Engineer: The target is a transcriptional repressor from Chloroflexota.

Target sequence: MSVVSTIDRKSELIHALEDIGCRVTGPRVEIIQEISTLEGSFTAEDINTRLPALGRATIFRTIKLLQDTQKLCKTVLFDGTVRYSLDTGFHHHHLICVKCGDIKEMRSMELERVLRVAAKKIPDQVVGHSLEIYRICSNCS

Starting minibinder: LRRIIISIIIWRRFRRWITRIYNRLTKTTQELKLWYEEMKQNPDDDGDDDNDFEEIEQQYRQTLRRWRIMRRIYRRVVRR

Structure prediction before any mutation:
Amino acid sequence: MSVVSTIDRKSELIHALEDIGCRVTGPRVEIIQEISTLEGSFTAEDINTRLPALGRATIFRTIKLLQDTQKLCKTVLFDGTVRYSLDTGFHHHHLICVKCGDIKEMRSMELERVLRVAAKKIPDQVVGHSLEIYRICSNCS
Amino acid sequence: LRRIIISIIIWRRFRRWITRIYNRLTKTTQELKLWYEEMKQNPDDDGDDDNDFEEIEQQYRQTLRRWRIMRRIYRRVVRR
């Protein structure tokens, strides 16, 4: 993670809120700052833990607004946990630990090629996909 | 005797899986309930549509439904 990459993410998220007509308040900037520094996925509780002075409604509202701008992707895990991750413009392939819920992003050009071939057989406009692989991570083995 | 031992091992593994899933769903349900109740009492009064409250309510109700299903399975399989 680089400081330049974090600054670019922060600016992008702020502009996304401004583009939909949302006020970019001090608390919302704090939340966006924390989201911009996180690697991988996070929960609303992760943000609450990092910013305990902010109300839960303010945190959840900001996350919802960022979802509305399509800058966050939502993933619902098998245990009911809802996790969010920054949308980088790539298709989201996740490795999910069935024991601890650890999520890692996975990129495979082979899988992308297979999915692209399959998508050509679909007569409708394909707007995206997601793929989740459930495994037991090395920490839980 | 061998089939009985194998059945006991499979049954214990299944019960462990059910217990793990039930415990995780219980934790998640409790956390979502806390978020739901706190947001209900302390709404963000910025004049927006109430889509964020509907979202947390939906998350809570969906997880609660899954928890209730799992609780019935847990009671039948683990606590019997």

Analyst: Every structure and every effect on binding here is a model's prediction, not a measurement.

Engineer: How does the binder fare with L25G/D49E/D52E?

Analyst: L25 in helix 1 rests on target D79. Loop residue D49 grazes target R61, which D52 in helix 2 packs against. The variant scores below the starting design, which remains the incumbent. No reliable pose emerges; glycine may weaken the helix.

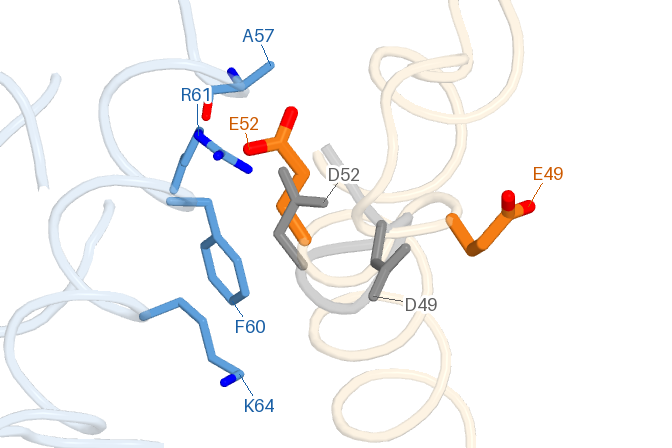
D52E and D49E near target F60, R61 and K64, with old side chains gray, new ones orange and target residues blue. Each close-up shows one of several predicted models, with close polar atoms joined by dashes; the discussion ignores those that don't recur across predictions.

Engineer: What about E38W/D48E/I56F?

Analyst: E38 in helix 1 forms a salt bridge with target R56, loop residue D48 forms one with target R61, and I56 in helix 2 meets target F60. This comes out far behind in the prediction. Its placement is uncertain, though losing the acid beside target R56 is a plausible cost.

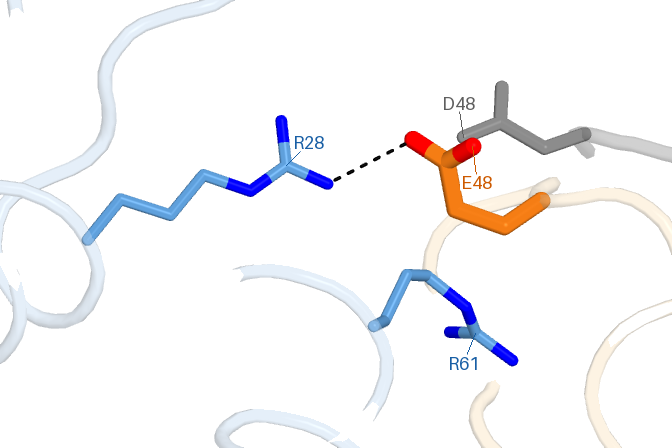
D48E with target R28 and R61.

Engineer: And L32H/I56M/R66K?

Analyst: L32 in helix 1 brushes target G80, I56 meets target F60, and R66 in helix 2 skims target V76, L77, F78 and G80. The variant scores far above the start and becomes the incumbent. M56 keeps the contact with target F60, H32 and K66 touch lightly, and binder E31 and W35 now pack against target E45. Flexible methionine may fit the aromatic ring better, but no substitution is isolated.

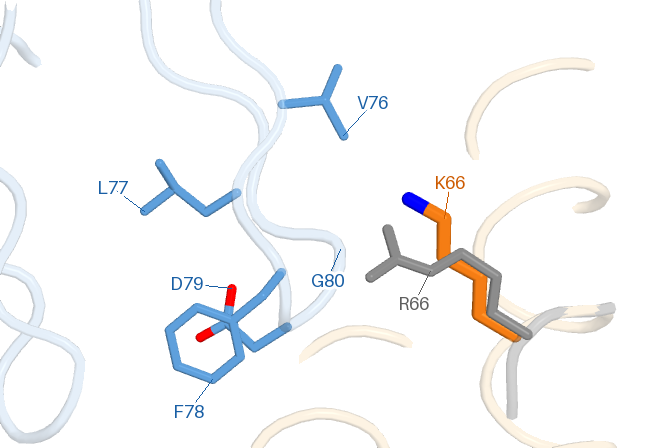
R66K beside target residues V76 through G80.

Engineer: What does T28K/D48W/D52Y do?

Analyst: T28 in helix 1 hydrogen-bonds to target T81 and the D79 backbone. D48 pairs with target R28 and R61, and D52 also with the latter. By the model, this is far less likely to bind. It has no dependable pose, perhaps because bulky aromatics replace acids facing arginines.

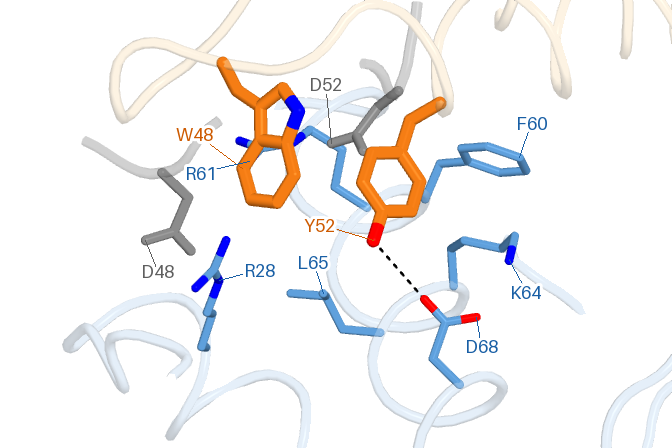
D52Y and D48W near target R28, F60 and R61.

Engineer: How about L25S/W35F/D52A/M70F?

Analyst: L25 touches target D79, and W35 in helix 1 lies among target A44, E45, N48, R56, I59 and F60. D52 meets target F60 and R61, while M70 in helix 2 has no steady partner. This comes out ahead in the prediction, and all four substitutions carry forward. F35 keeps target A44, E45, R56 and F60 but lacks tryptophan's hydrogen bond to E45. S25 makes only faint contact, A52 meets target R61 and K64, and F70 reaches target F78 and D79. The added aromatic packing may outweigh the lost polar contacts.

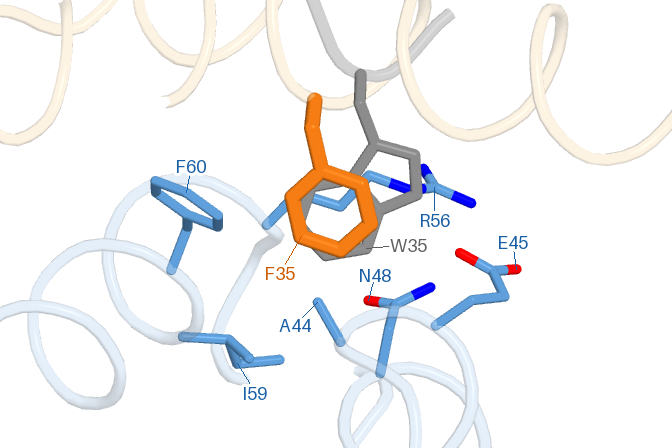
W35F among target A44, E45, R56 and F60.

Engineer: What happens with M39L/D48N/M56S?

Analyst: M39 in helix 1 covers target A57, F60 and R61. D48 touches target C22 and pairs with target R28, and M56 lies on target F60. The variant scores below the incumbent. L39 and S56 keep their partners, while N48 has no stable contact. Serine probably covers the ring less well, and the lost charge may contribute.

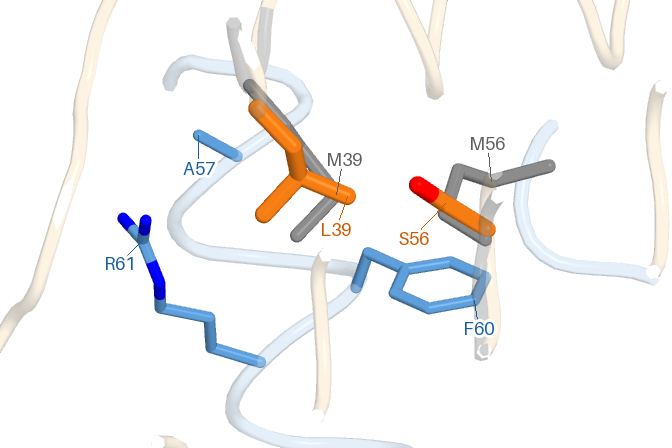
M39L and M56S with target A57, F60 and R61.

Engineer: And T28I/F35E/D49Y?

Analyst: T28 hydrogen-bonds to target T81, F35 sits among target A44, E45, R56 and F60, and D49 lies near the like-charged target D68. The prediction puts this far behind, without a trustworthy pose. Glutamate would place charge in a partly nonpolar site beside another acid, and isoleucine cannot make threonine's hydrogen bond; either could hurt.

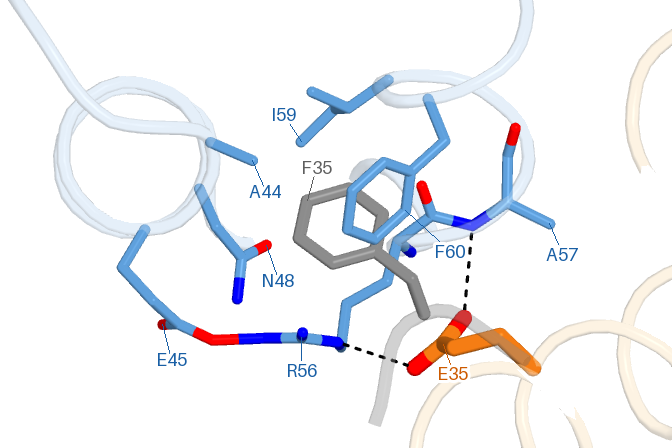
F35E among target A44, E45, R56 and F60.

Engineer: What comes of L34A/D44S/T63S?

Analyst: L34 in helix 1 leans on target R56, loop residue D44 on target R61, and T63 in helix 2 hydrogen-bonds to the target G80 backbone. The variant is more likely to bind, by the model, and becomes the incumbent. A34 and S44 keep their partners, but S63 loses that bond. Binder D48 loses its salt bridge, and binder D49 leaves target D68. Less crowding or repulsion might help, though the contacts do not clearly explain the gain.

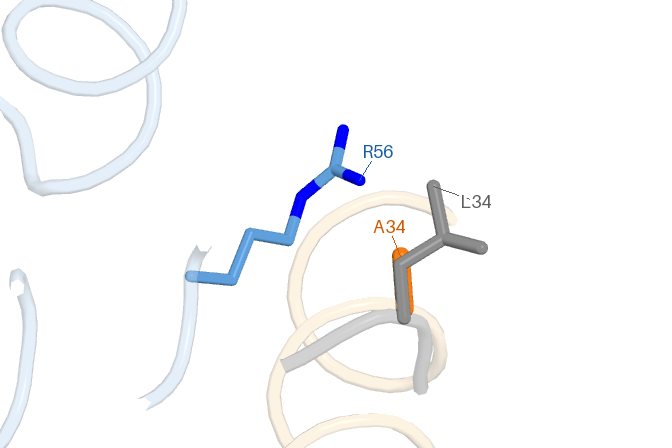
L34A beside target R56.

Engineer: How does A34W/M56F/F70V compare?

Analyst: A34, M56 and F70 rest on target R56, F60 and F78, respectively. It scores far below the incumbent, and the model cannot place it reliably. Tryptophan may crowd the arginine, while valine may be too short to reach target F78.

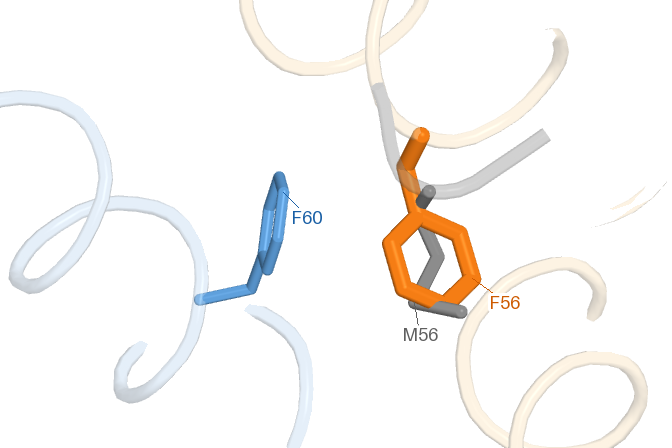
M56F beside target F60.

Engineer: What about R20F/E55D/M56F?

Analyst: R20 in helix 1 sits near the like-charged target K99. E55 in helix 2 contacts target F60 and K64 and pairs with target K74, and M56 also touches that F60. This comes out behind in the prediction. F20 gains a patch including target I96, V98 and Y134, and F56 keeps its partner. However, D55 retains only target K64, and binder R24 loses its hydrogen bond to the target K99 backbone. Those losses may outweigh the new packing.

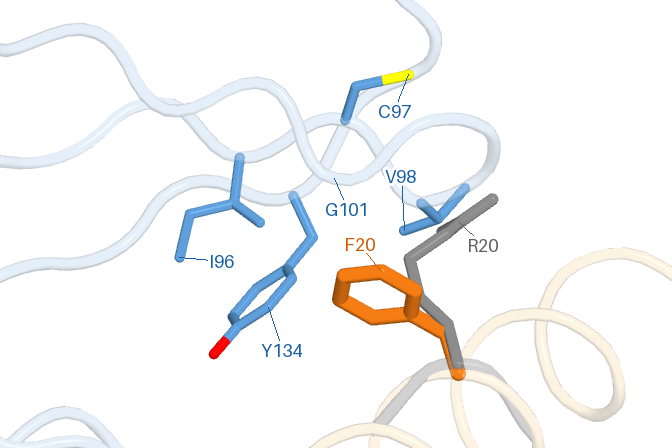
R20F near target I96, V98 and Y134, with the old binder laid onto the new pose.

Engineer: And R24K/D46Y/E55N/M56Y?

Analyst: R24 in helix 1 pairs with target D79 and hydrogen-bonds to the target backbone at K99 and C100. Loop residue D46 grazes target R28, E55 pairs with target K74, and M56 meets target F60. By the model, the variant is much less likely to bind. No pose is convincing; neutralizing position 55 while enlarging its neighbor may disrupt the fit around target F60.

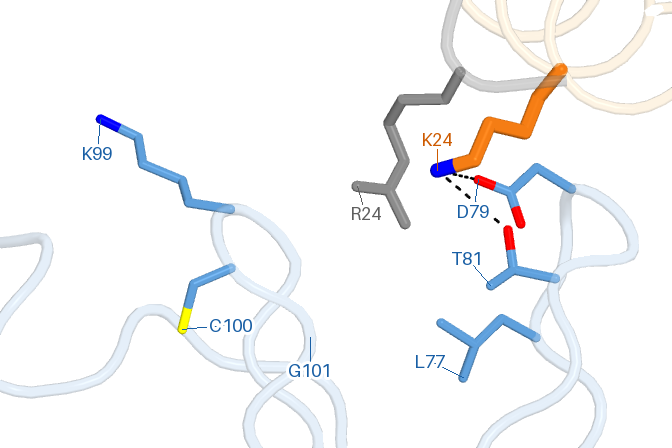
R24K near target D79, K99 and C100.

Engineer: What does R24W/T28I/H32R/F70Q give?

Analyst: R24 holds target D79, K99 and C100, and T28 bonds to target T81. H32 skims target G80 and V82, and F70 lies against target F78. The result scores far below the incumbent and has no settled placement. Removing polar anchors and aromatic packing around the same target loop is a likely cause.

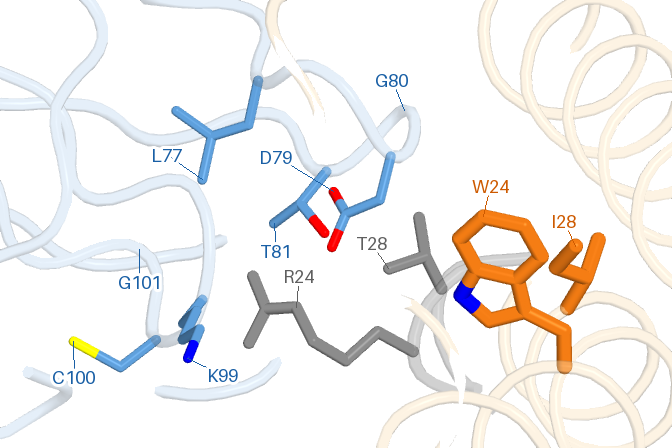
R24W and T28I near target D79, T81 and C100, with the variant laid onto the earlier design's pose.

Engineer: How about E31V/A34I/E38Y?

Analyst: E31 in helix 1 touches target E45 despite their like charges. A34 meets target R56, which E38 holds through a salt bridge and a bond to its backbone. This falls far behind in the prediction. Each new residue still packs against the same partner, but Y38 loses the polar interactions, and binder R24 loses its bond to target K99. Packing alone seems a poor substitute for an acid at position 38.

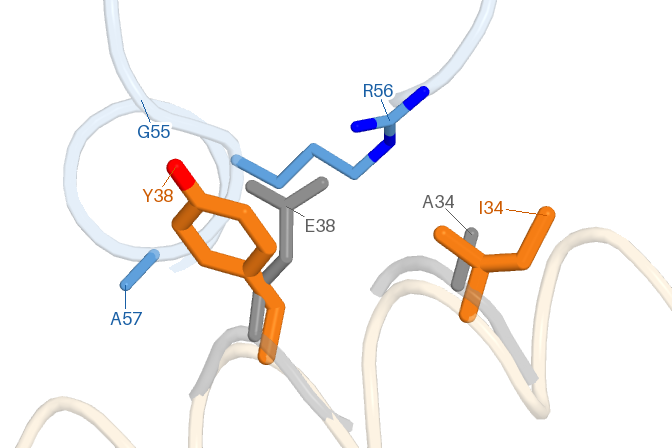
E38Y and A34I with target G55, R56 and A57.

Engineer: And I21M/E38D/Q59I?

Analyst: I21 in helix 1 touches target F78, and E38 pairs with target R56. Q59 in helix 2 contacts target F60 and V82 and hydrogen-bonds to target Y84. The variant scores about level with the incumbent, which stays. M21 only brushes target D79 and V98, and I59 keeps the packing without the bond. D38 loses the salt bridge but bonds to the target backbone at R56 and A57, which may compensate.

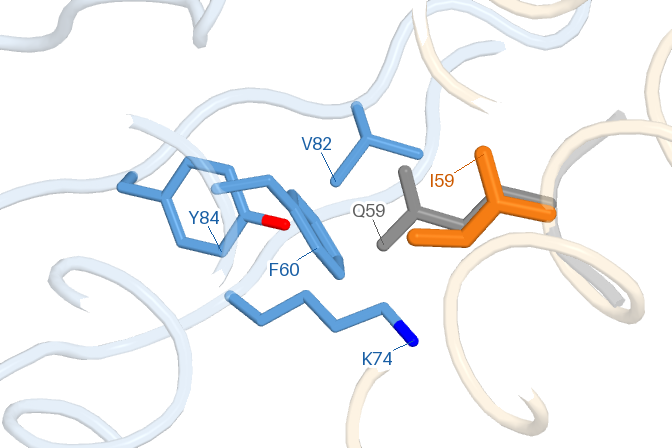
Q59I with target F60, K74, V82 and Y84.

Engineer: What happens with R13E/R20T/Q59I?

Analyst: R13 in helix 1 has no stable partner, R20 is near target K99, and Q59 meets target F60, V82 and Y84. By the model, binding is about as likely as before, so nothing carries forward. E13 stays unengaged, T20 bonds to the target V98 backbone, and I59 again preserves packing. The bond to target Y84 appears dispensable.

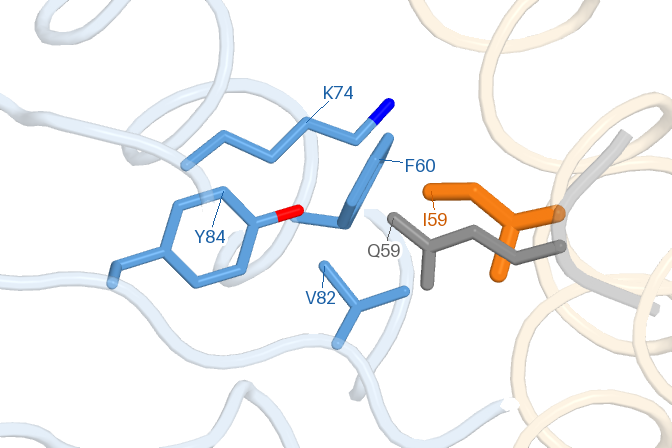
Q59I beside target F60, V82 and Y84.

Engineer: What about R20Q/R24K/N42H?

Analyst: R20 neighbors target K99, R24 holds target D79, K99 and C100, and loop residue N42 bonds through its backbone to target R61. The prediction comes out about even, leaving the incumbent in place. Q20 grazes target K99, K24 merely packs against target D79, and H42 keeps the backbone bond. Lysine is tolerated here, so R24K alone probably does not explain the earlier large drop.

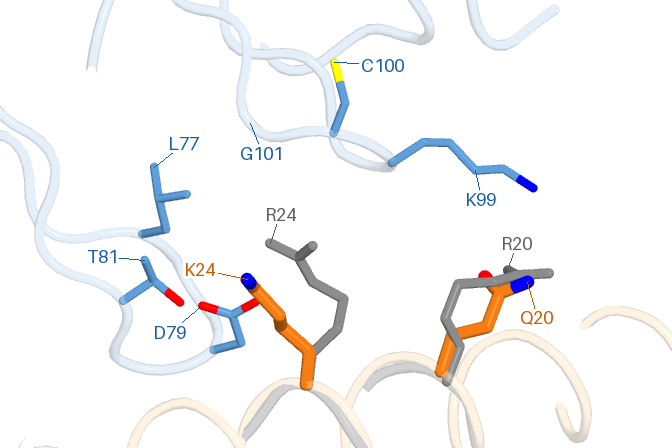
R24K and R20Q near target D79, K99 and C100.

Engineer: How does W17Y/E31R/D49W/A52K fare?

Analyst: W17 in helix 1 rests on target F78, and E31 on target E45. D49 now forms a salt bridge with target R61, and A52 fits against target R61 and K64. This scores far below the incumbent, with no reliable pose. Removing an acid and adding lysine beside those basic residues could create repulsion.

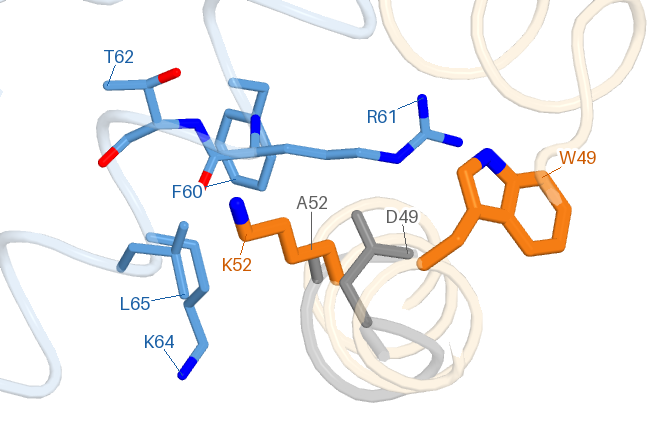
A52K and D49W near target R61 and K64, with the variant laid onto the earlier design's pose.

Engineer: And I21A/M39R/E55L/M56L?

Analyst: I21 meets target F78. M39, E55 and M56 surround target F60, with M39 also touching target R61 and E55 pairing with target K74. The model makes this far less likely to bind and leaves its position unresolved. Again, added positive charge and a lost acid may suit this basic surface poorly.

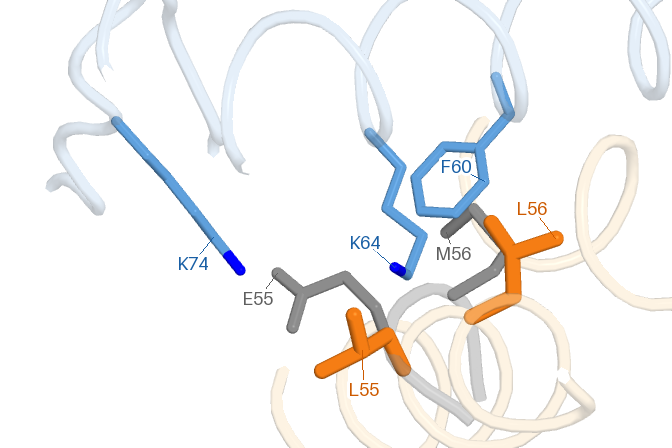
E55L and M56L with target F60, K64 and K74.

Engineer: What comes of R20Y/M56L/S63D?

Analyst: R20 lies near target K99, M56 on target F60, and S63 just reaches target G80. The variant comes out behind in the prediction. Y20 gains target I96, V98 and Y134, while L56 and D63 keep their partners. Binder R24 loses its bond to target K99, and binder A52 and E55 leave target R61 and F60, respectively. As with F20, an aromatic here may shift the binder at the expense of other contacts.

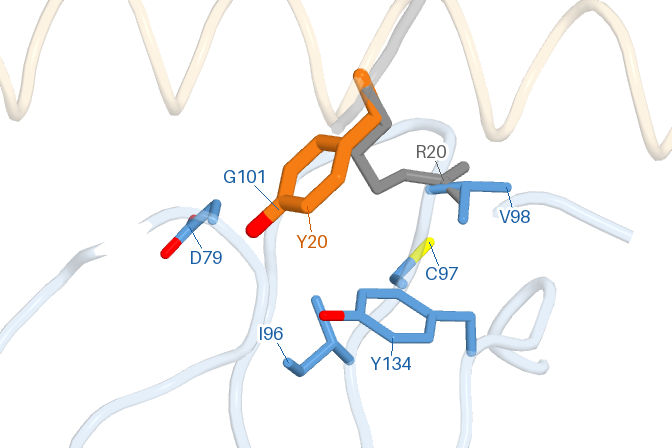
R20Y near target I96, V98 and Y134, with the old binder laid onto the new pose.

Engineer: Which design is best overall?

Analyst: The incumbent carrying L32H/I56M/R66K, L25S/W35F/D52A/M70F and L34A/D44S/T63S. It scores far above the start, with a confidently predicted interface.

Final sequence: LRRIIISIIIWRRFRRWITRIYNRSTKTTQEHKAFYEEMKQNPSDDGDDDNAFEEMEQQYRQSLRKWRIFRRIYRRVVRR

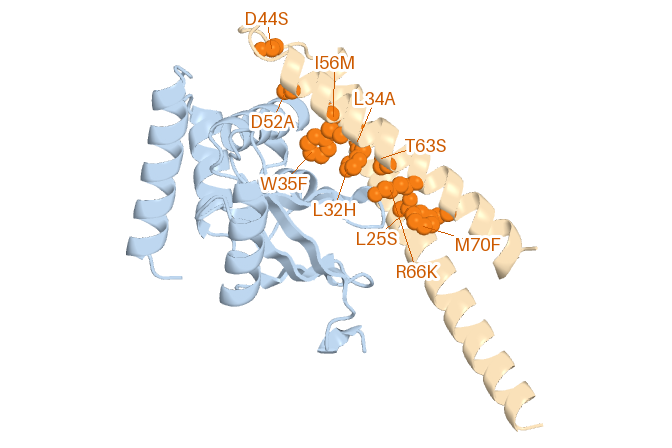
The whole final complex, with the target pale blue, the binder pale orange and side chains that differ from the start as orange spheres.

Engineer: What does this target want from a binder?

Analyst: Since substitutions come in groups, individual preferences are inferences. The predictions favor nonpolar packing around target F60 from binder F35, M39 and M56, and around target F78 from binder W17, I21 and F70. Every variant replacing M56 falls behind.

They also favor acids at binder positions 38, 49 and 55, facing target R56, R61 and K74, and small side chains at binder positions 34 and 52. A basic residue at 24 and a hydrogen-bonding threonine at 28 suit target D79 and T81. Binder position 59 accepts glutamine or isoleucine.

The predictions argue against charge at binder position 35, positive charge at 39 or 52, and bulky aromatics at 34, 38, 48, 49 or 52. Aromatics at 20 also look best avoided: they add contacts, yet both variants carrying them score below the incumbent.